The target is a response regulator from Robiginitalea.

Target sequence: MISPAKPTQDNPPSPPRSILLVDDDEMSLFVNRVVVRRTFPDATVSQLLSAGDALEQLLDPGKTLPDLLIMDVNMPVMDAWDFMEALSGAERDLSGMKLYFLTAEVQPSDQARIEKYDLQDAMRVKPLSEAMLAEMVH

Starting nanobody, numbered sequentially along the chain: EVQLVESGGGLVQAGGSLRLSCVASGINENIEYIAWYRQPPGNERDWVATIDPGYDSYADSVKGRFTVSRDNAKNTLYLQMNSLEPEDTATYYCWDLIYDIWGQGTLVTVSS

Predicted complex (target, then binder):
């Protein structure tokens, strides 16, 4: 099941220790890494250029989940909706991970998919900001 | 006030090389979050390269030909441009993400 805006089991006020950024645009990743490093200077920040690579990592039970995953909505080959479909079919427990999606604009055509995956509180409009990141870890 | 000054542009034959410099100066002189852009004549600015330790990145059109580097003692970023092509003709800018400022640019002309 898709994780909501915050996990239920941990000390929510604690900053995340690991953050994964997923975006096919290298300049977007650069900008977002800077914002994340300024907001959470002690966190380990990693990145992937595709949703497919992210999916492979998340579904490997031998790999530790990031505390926070921030993914761009529009990517080639596998977009955010393809990614969510694959996750909904998987059996791994993702409840320890917070998941957010970044988009330039929430399109009216996205509304059915947002409802399908219960992502109403997980959508954020670019640009990523320190205030937005603080919101994500509430 | 932070200022960025690009230099090293000029006229070069196709296949040649140039090294551009971007020098940052001002109250906060650290150049941690600088990127290179270029603006071909009559076109919009395009991203070229970013230096970020462990995450140096390049536009597809320049991969393998351009390299970024840094001299922290001089507060300078470099763009080494090899195997230049006429399509690389542009005004080259550095951009500071933190202060959202641009240098005035340095013109590179690659003749065929």

All structures and binding effects here are computed, not measured.

What does I98->Y do in the nanobody's CDR3? The starting design has no reliably modelled pose, so I98 has no known partners. Predicted affinity decreases. The variant cannot be placed either, leaving no contacts to explain the drop.

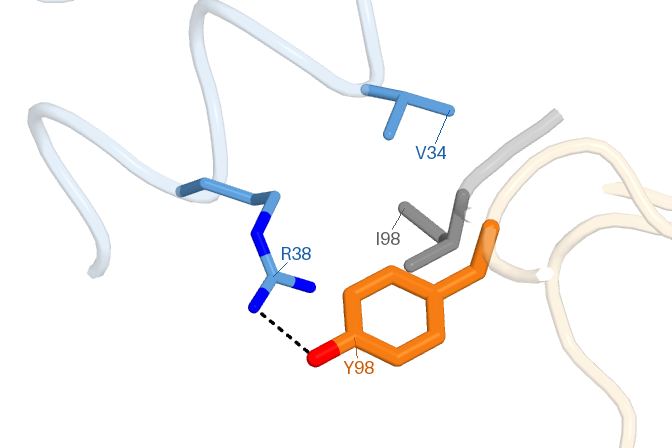
I98->Y near target V34 and R38, with the old side chain gray, the new one orange and target residues blue. Throughout, dashed lines are the polar contacts of just the one model drawn; the text goes by what most predictions agree on, which may be fewer bonds.

How about G54->V, at a CDR2 glycine whose contacts are equally unknown? This mutation is expected to enhance affinity, and the variant becomes the running best. A defined pose emerges, although V54 only grazes target V45. Valine may help mainly by making the loop less flexible.

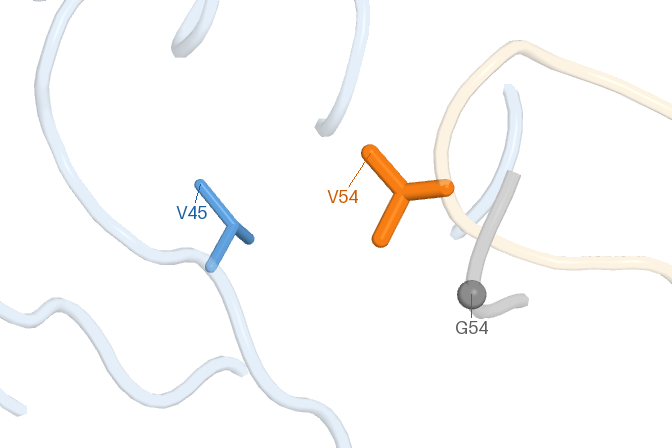
G54->V beside target V45, with the old binder overlaid on the new pose.

What happens with L97->M? In CDR3, L97 rests against a hydrophobic stretch of target helix made of F30, V31 and V34. Computed binding goes down sharply. The pose becomes uncertain, perhaps because the longer methionine needs more room than this spot offers.

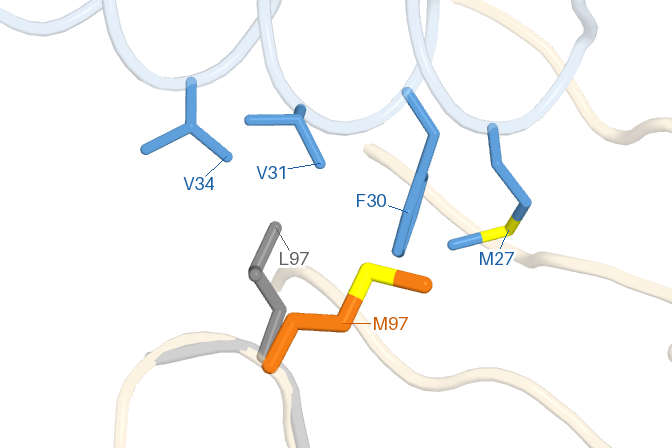
L97->M overlaid on the earlier pose, near target M27, F30, V31 and V34.

Does E32->Q in CDR1 make a difference? E32 forms a salt bridge with target R37. Predicted affinity is essentially unchanged, and the running best keeps E32. Glutamine makes no lasting contact, which suggests that the bridge contributes little.

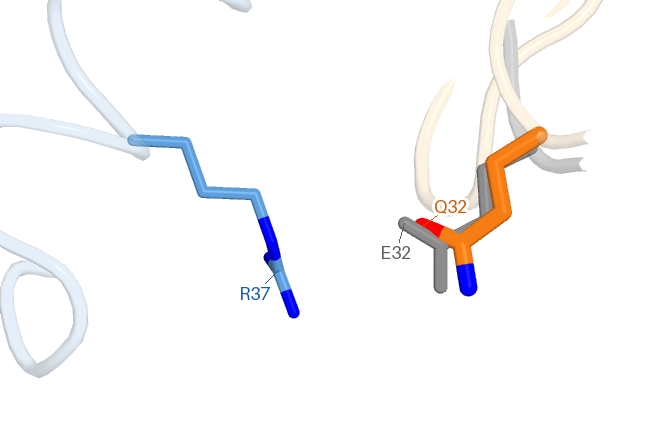
E32->Q beside target R37.

Where does Y55->Q lead? This CDR2 tyrosine lies against target R33, S46 and Q47, and hydrogen-bonds to the backbone of Q47. The mutation is predicted to weaken binding greatly. No dependable pose remains: glutamine can form hydrogen bonds, but probably cannot replace the ring's broad packing surface.

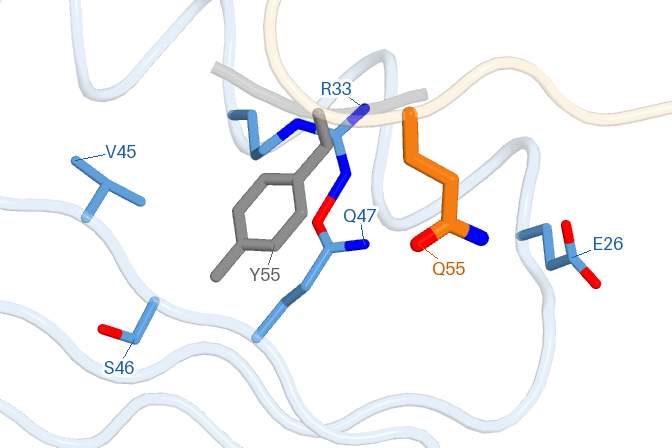
Y55->Q with target E26, R33, V45, S46 and Q47.

What comes of combining I34->K + T50->I + L97->Y? Binder I34 brushes target F30, T50 sits against it, and L97 touches F30, V31 and V34. Predicted affinity decreases steeply. The nanobody can no longer be placed reliably. A charge near the hydrophobic patch or extra bulk could be responsible, but the three effects cannot be separated.

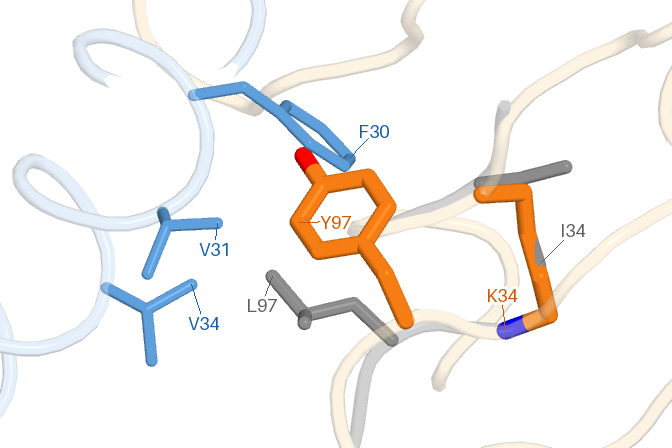
L97->Y and I34->K overlaid on the earlier pose, near target F30, V31 and V34.

What if position 97 shrinks, with L97->A? The leucine contacts target F30, V31 and V34. Computed binding goes up substantially, making this the running best. A97 still touches F30 and V34, and the backbones of binder A97 and I98 now hydrogen-bond to target R38. Binder K63 gains a salt bridge to target E26, while binder Y33 trades a hydrogen bond to target R37 for packing against R33. The smaller side chain probably lets the loop settle closer to the helix.

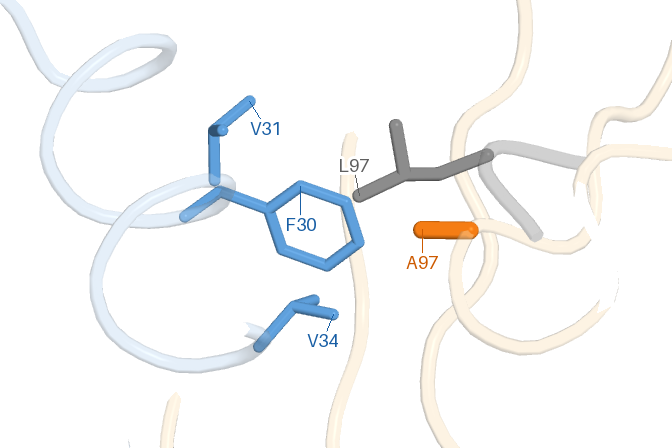
L97->A facing target F30, V31 and V34.

How does S57->P play out? S57, in CDR2, sits against target E26. The mutation is expected to reduce affinity severely. The model finds no clear pose, possibly because proline restricts the backbone and removes its amide hydrogen.

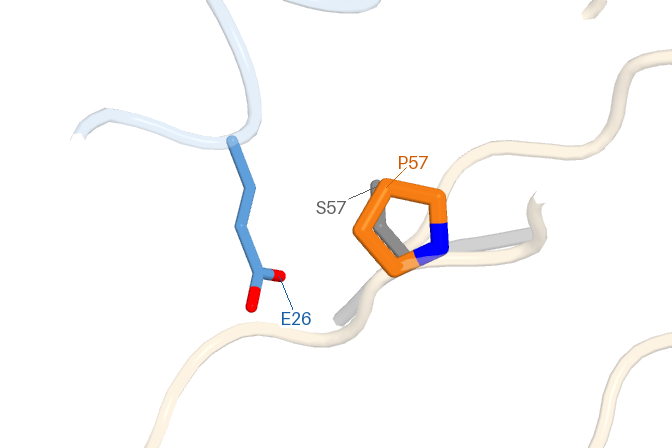
S57->P beside target E26.

What is the effect of I51->T, at a CDR2 residue that only skims target F30? Computed binding stays about level, so I51 is retained. Threonine makes the same faint contact, and binder D52 now also touches F30. Position 51 seems peripheral to the interface.

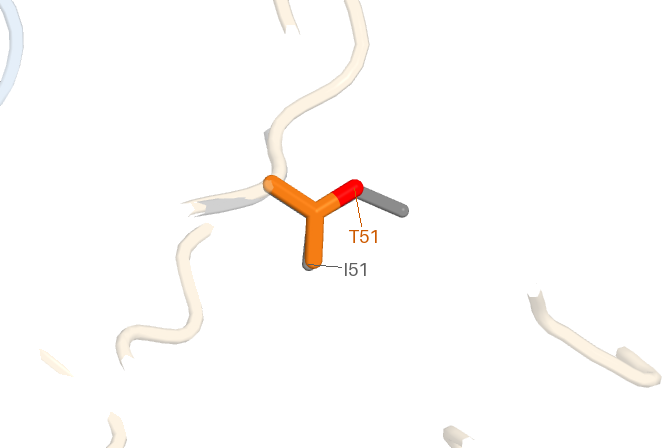
I51->T, with no target residue close enough to be drawn.

And A35->I + I51->V + S57->H together? Binder A35 lightly touches target M27 and F30, I51 skims F30, and S57 meets E26. The combination is predicted to diminish binding markedly. I35 packs against F30, V51 and H57 keep the old partners, and binder D52 and V54 gain contacts. However, binder Y55 loses its packing with target R33 and its hydrogen bond to Q47, and binder K63 loses its salt bridge. Those losses may outweigh the gains, though no single mutation can be blamed.

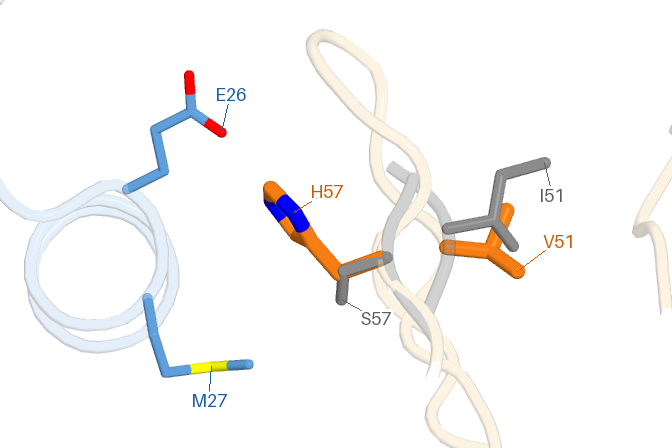
S57->H and I51->V near target E26 and M27, with the old binder overlaid on the new pose.

What follows from Y33->G? This CDR1 tyrosine spans target F30, R33, V34 and R37. There is a large decrease in predicted affinity. Glycine has no side chain to cover that surface, which likely explains why the pose becomes uncertain.

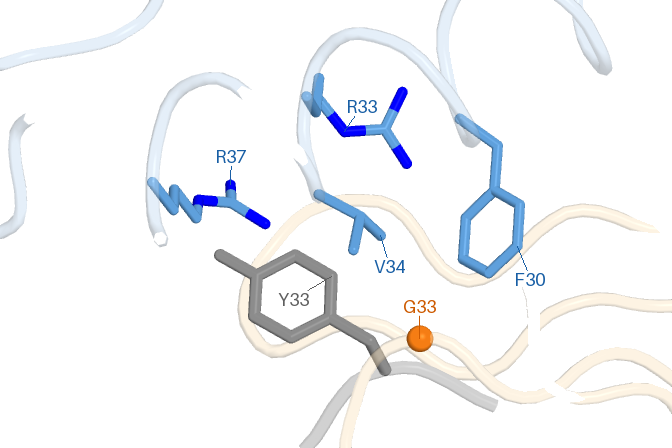
Y33->G opposite target F30, R33, V34 and R37.

How does S57->T compare with the serine resting on target E26? Computed binding goes down. Threonine touches the same residue and keeps a hydroxyl group, so the contacts do not explain the loss.

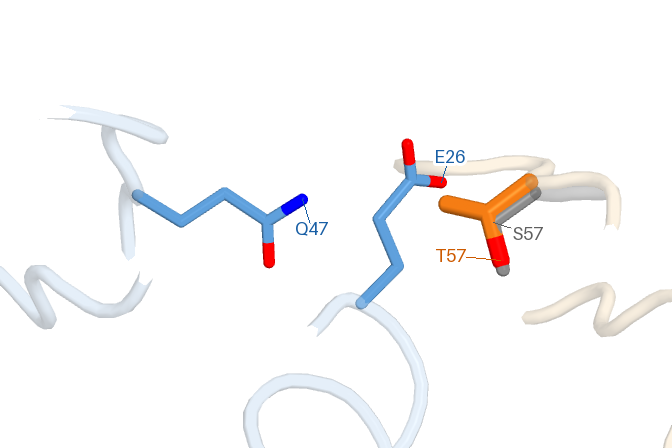
S57->T near target E26 and Q47.

What does a negative charge do, through Y33->D? The tyrosine covers target F30 and V34 along with two arginines, R33 and R37. This variant is predicted to weaken binding considerably. D33 forms salt bridges with both arginines, and binder E32 adds one to R33. Yet binder D52 loses its own bridge to R33, and Y55 loses its R33 packing and Q47 hydrogen bond. The new charge pairs appear to be a poor trade for the ring and the contacts around it.

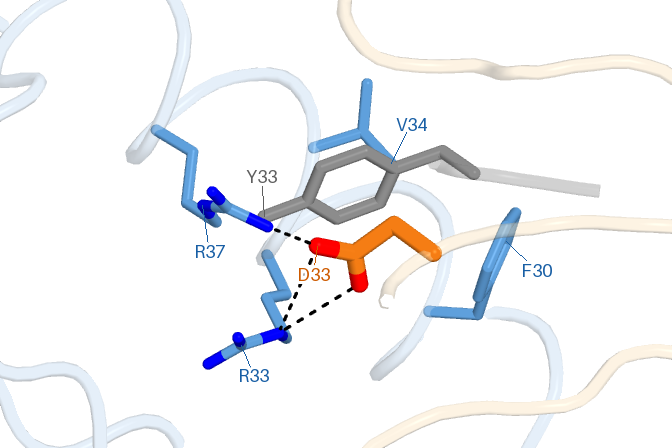
Y33->D among target F30, R33, V34 and R37.

What about D52->Y, at the CDR2 aspartate that pairs with target R33? Predicted affinity decreases dramatically. No trustworthy pose is left, plausibly because tyrosine both removes the charge and crowds the interface.

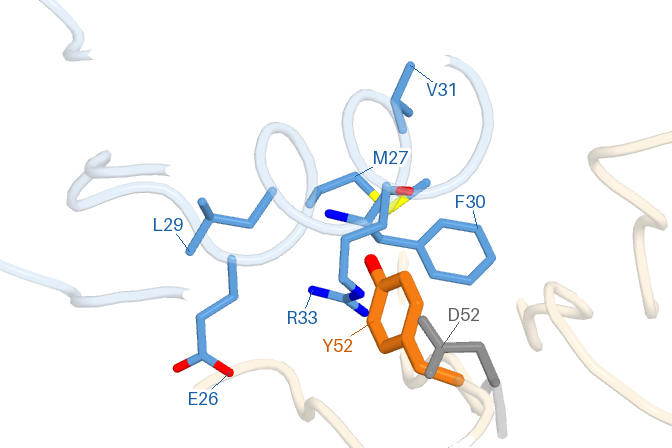
D52->Y overlaid on the earlier pose, near target residues including E26, F30 and R33.

How does N30->P + D56->T + I98->Y fare? Binder N30 and D56 have no consistent target partners, while I98 makes a backbone hydrogen bond to target R38. The trio is predicted to boost binding and joins the running best. Y98 keeps that bond and lies against target V34, R37 and R38, although binder A97 loses touch with V34. T56 grazes target E26, and P30 has no stable contact. The tyrosine's packing is a plausible contributor, but it is not isolated here, and I98->Y alone lowers predicted affinity in the starting design. Its value may depend on the other mutations present.

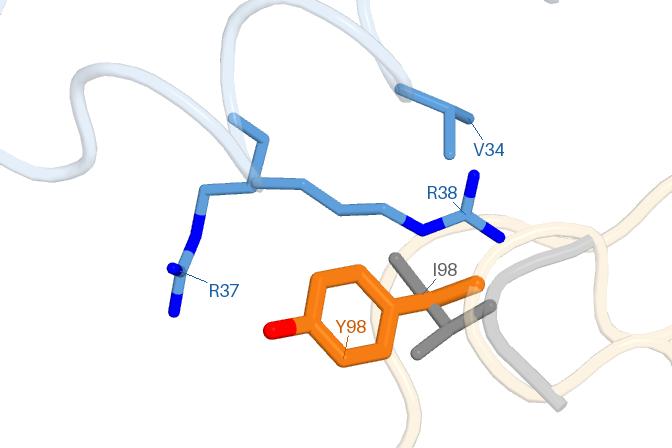
I98->Y alongside target V34, R37 and R38.

What does Y33->D do in this updated background? Binder Y33 still lies across target F30, R33, V34 and R37. Once again, computed binding goes down sharply. D33 bridges both arginines and binder E32 gains a bridge to R33, while D52 loses its own. Binder A35 and Y37 also lose their packing against target F30 and M27, respectively. As with glycine, the missing ring is the likely cost.

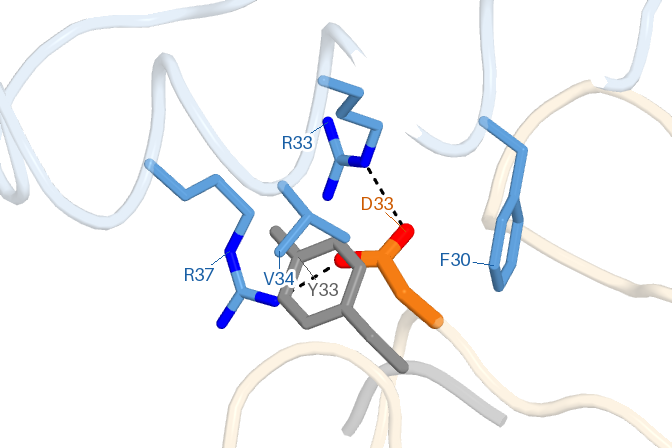
Y33->D with target F30, R33, V34 and R37.

The best design overall carries N30->P + G54->V + D56->T + L97->A + I98->Y. It has a confidently modelled interface and is predicted to bind far better than the start.

Final sequence: EVQLVESGGGLVQAGGSLRLSCVASGINEPIEYIAWYRQPPGNERDWVATIDPVYTSYADSVKGRFTVSRDNAKNTLYLQMNSLEPEDTATYYCWDAYYDIWGQGTLVTVSS

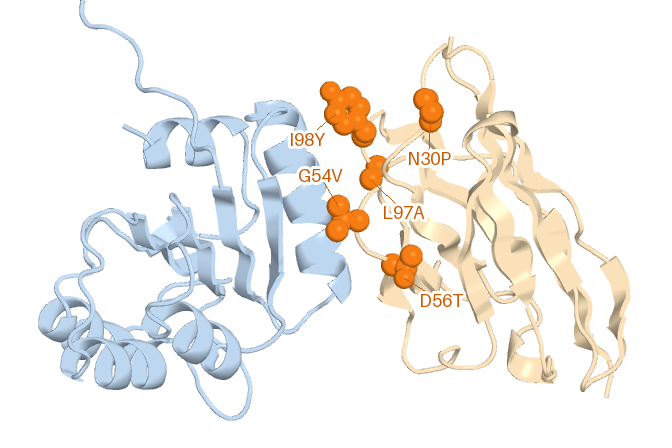
The final complex, with the target pale blue, the binder pale orange and the mutated side chains as orange spheres.

So what does this target want? The predictions favor covering the hydrophobic helix face at target M27, F30 and V34 while engaging the charged residues around it. Aromatic rings suit binder positions 33 and 55: Y33 spans target F30, R33, V34 and R37, and Y55 lies against R33 and hydrogen-bonds to the Q47 backbone. Binder A35, Y37, W47, T50 and W95 complete the packing around target M27 and F30.

In CDR3, the models prefer a small alanine at 97, with backbone hydrogen bonds to target R38, and accommodate a tyrosine beside it at 98. Elsewhere on the binder they favor valine over glycine at 54, aspartate at 52 opposite target R33, and serine at 57 next to target E26, which also pairs with binder K63. Positions 32 and 51 tolerate the single mutations tried. The predictions argue against bulk at 97 or 52, proline or threonine at 57, and giving up the ring at 55 or 33, even when a replacement at 33 offers new salt bridges.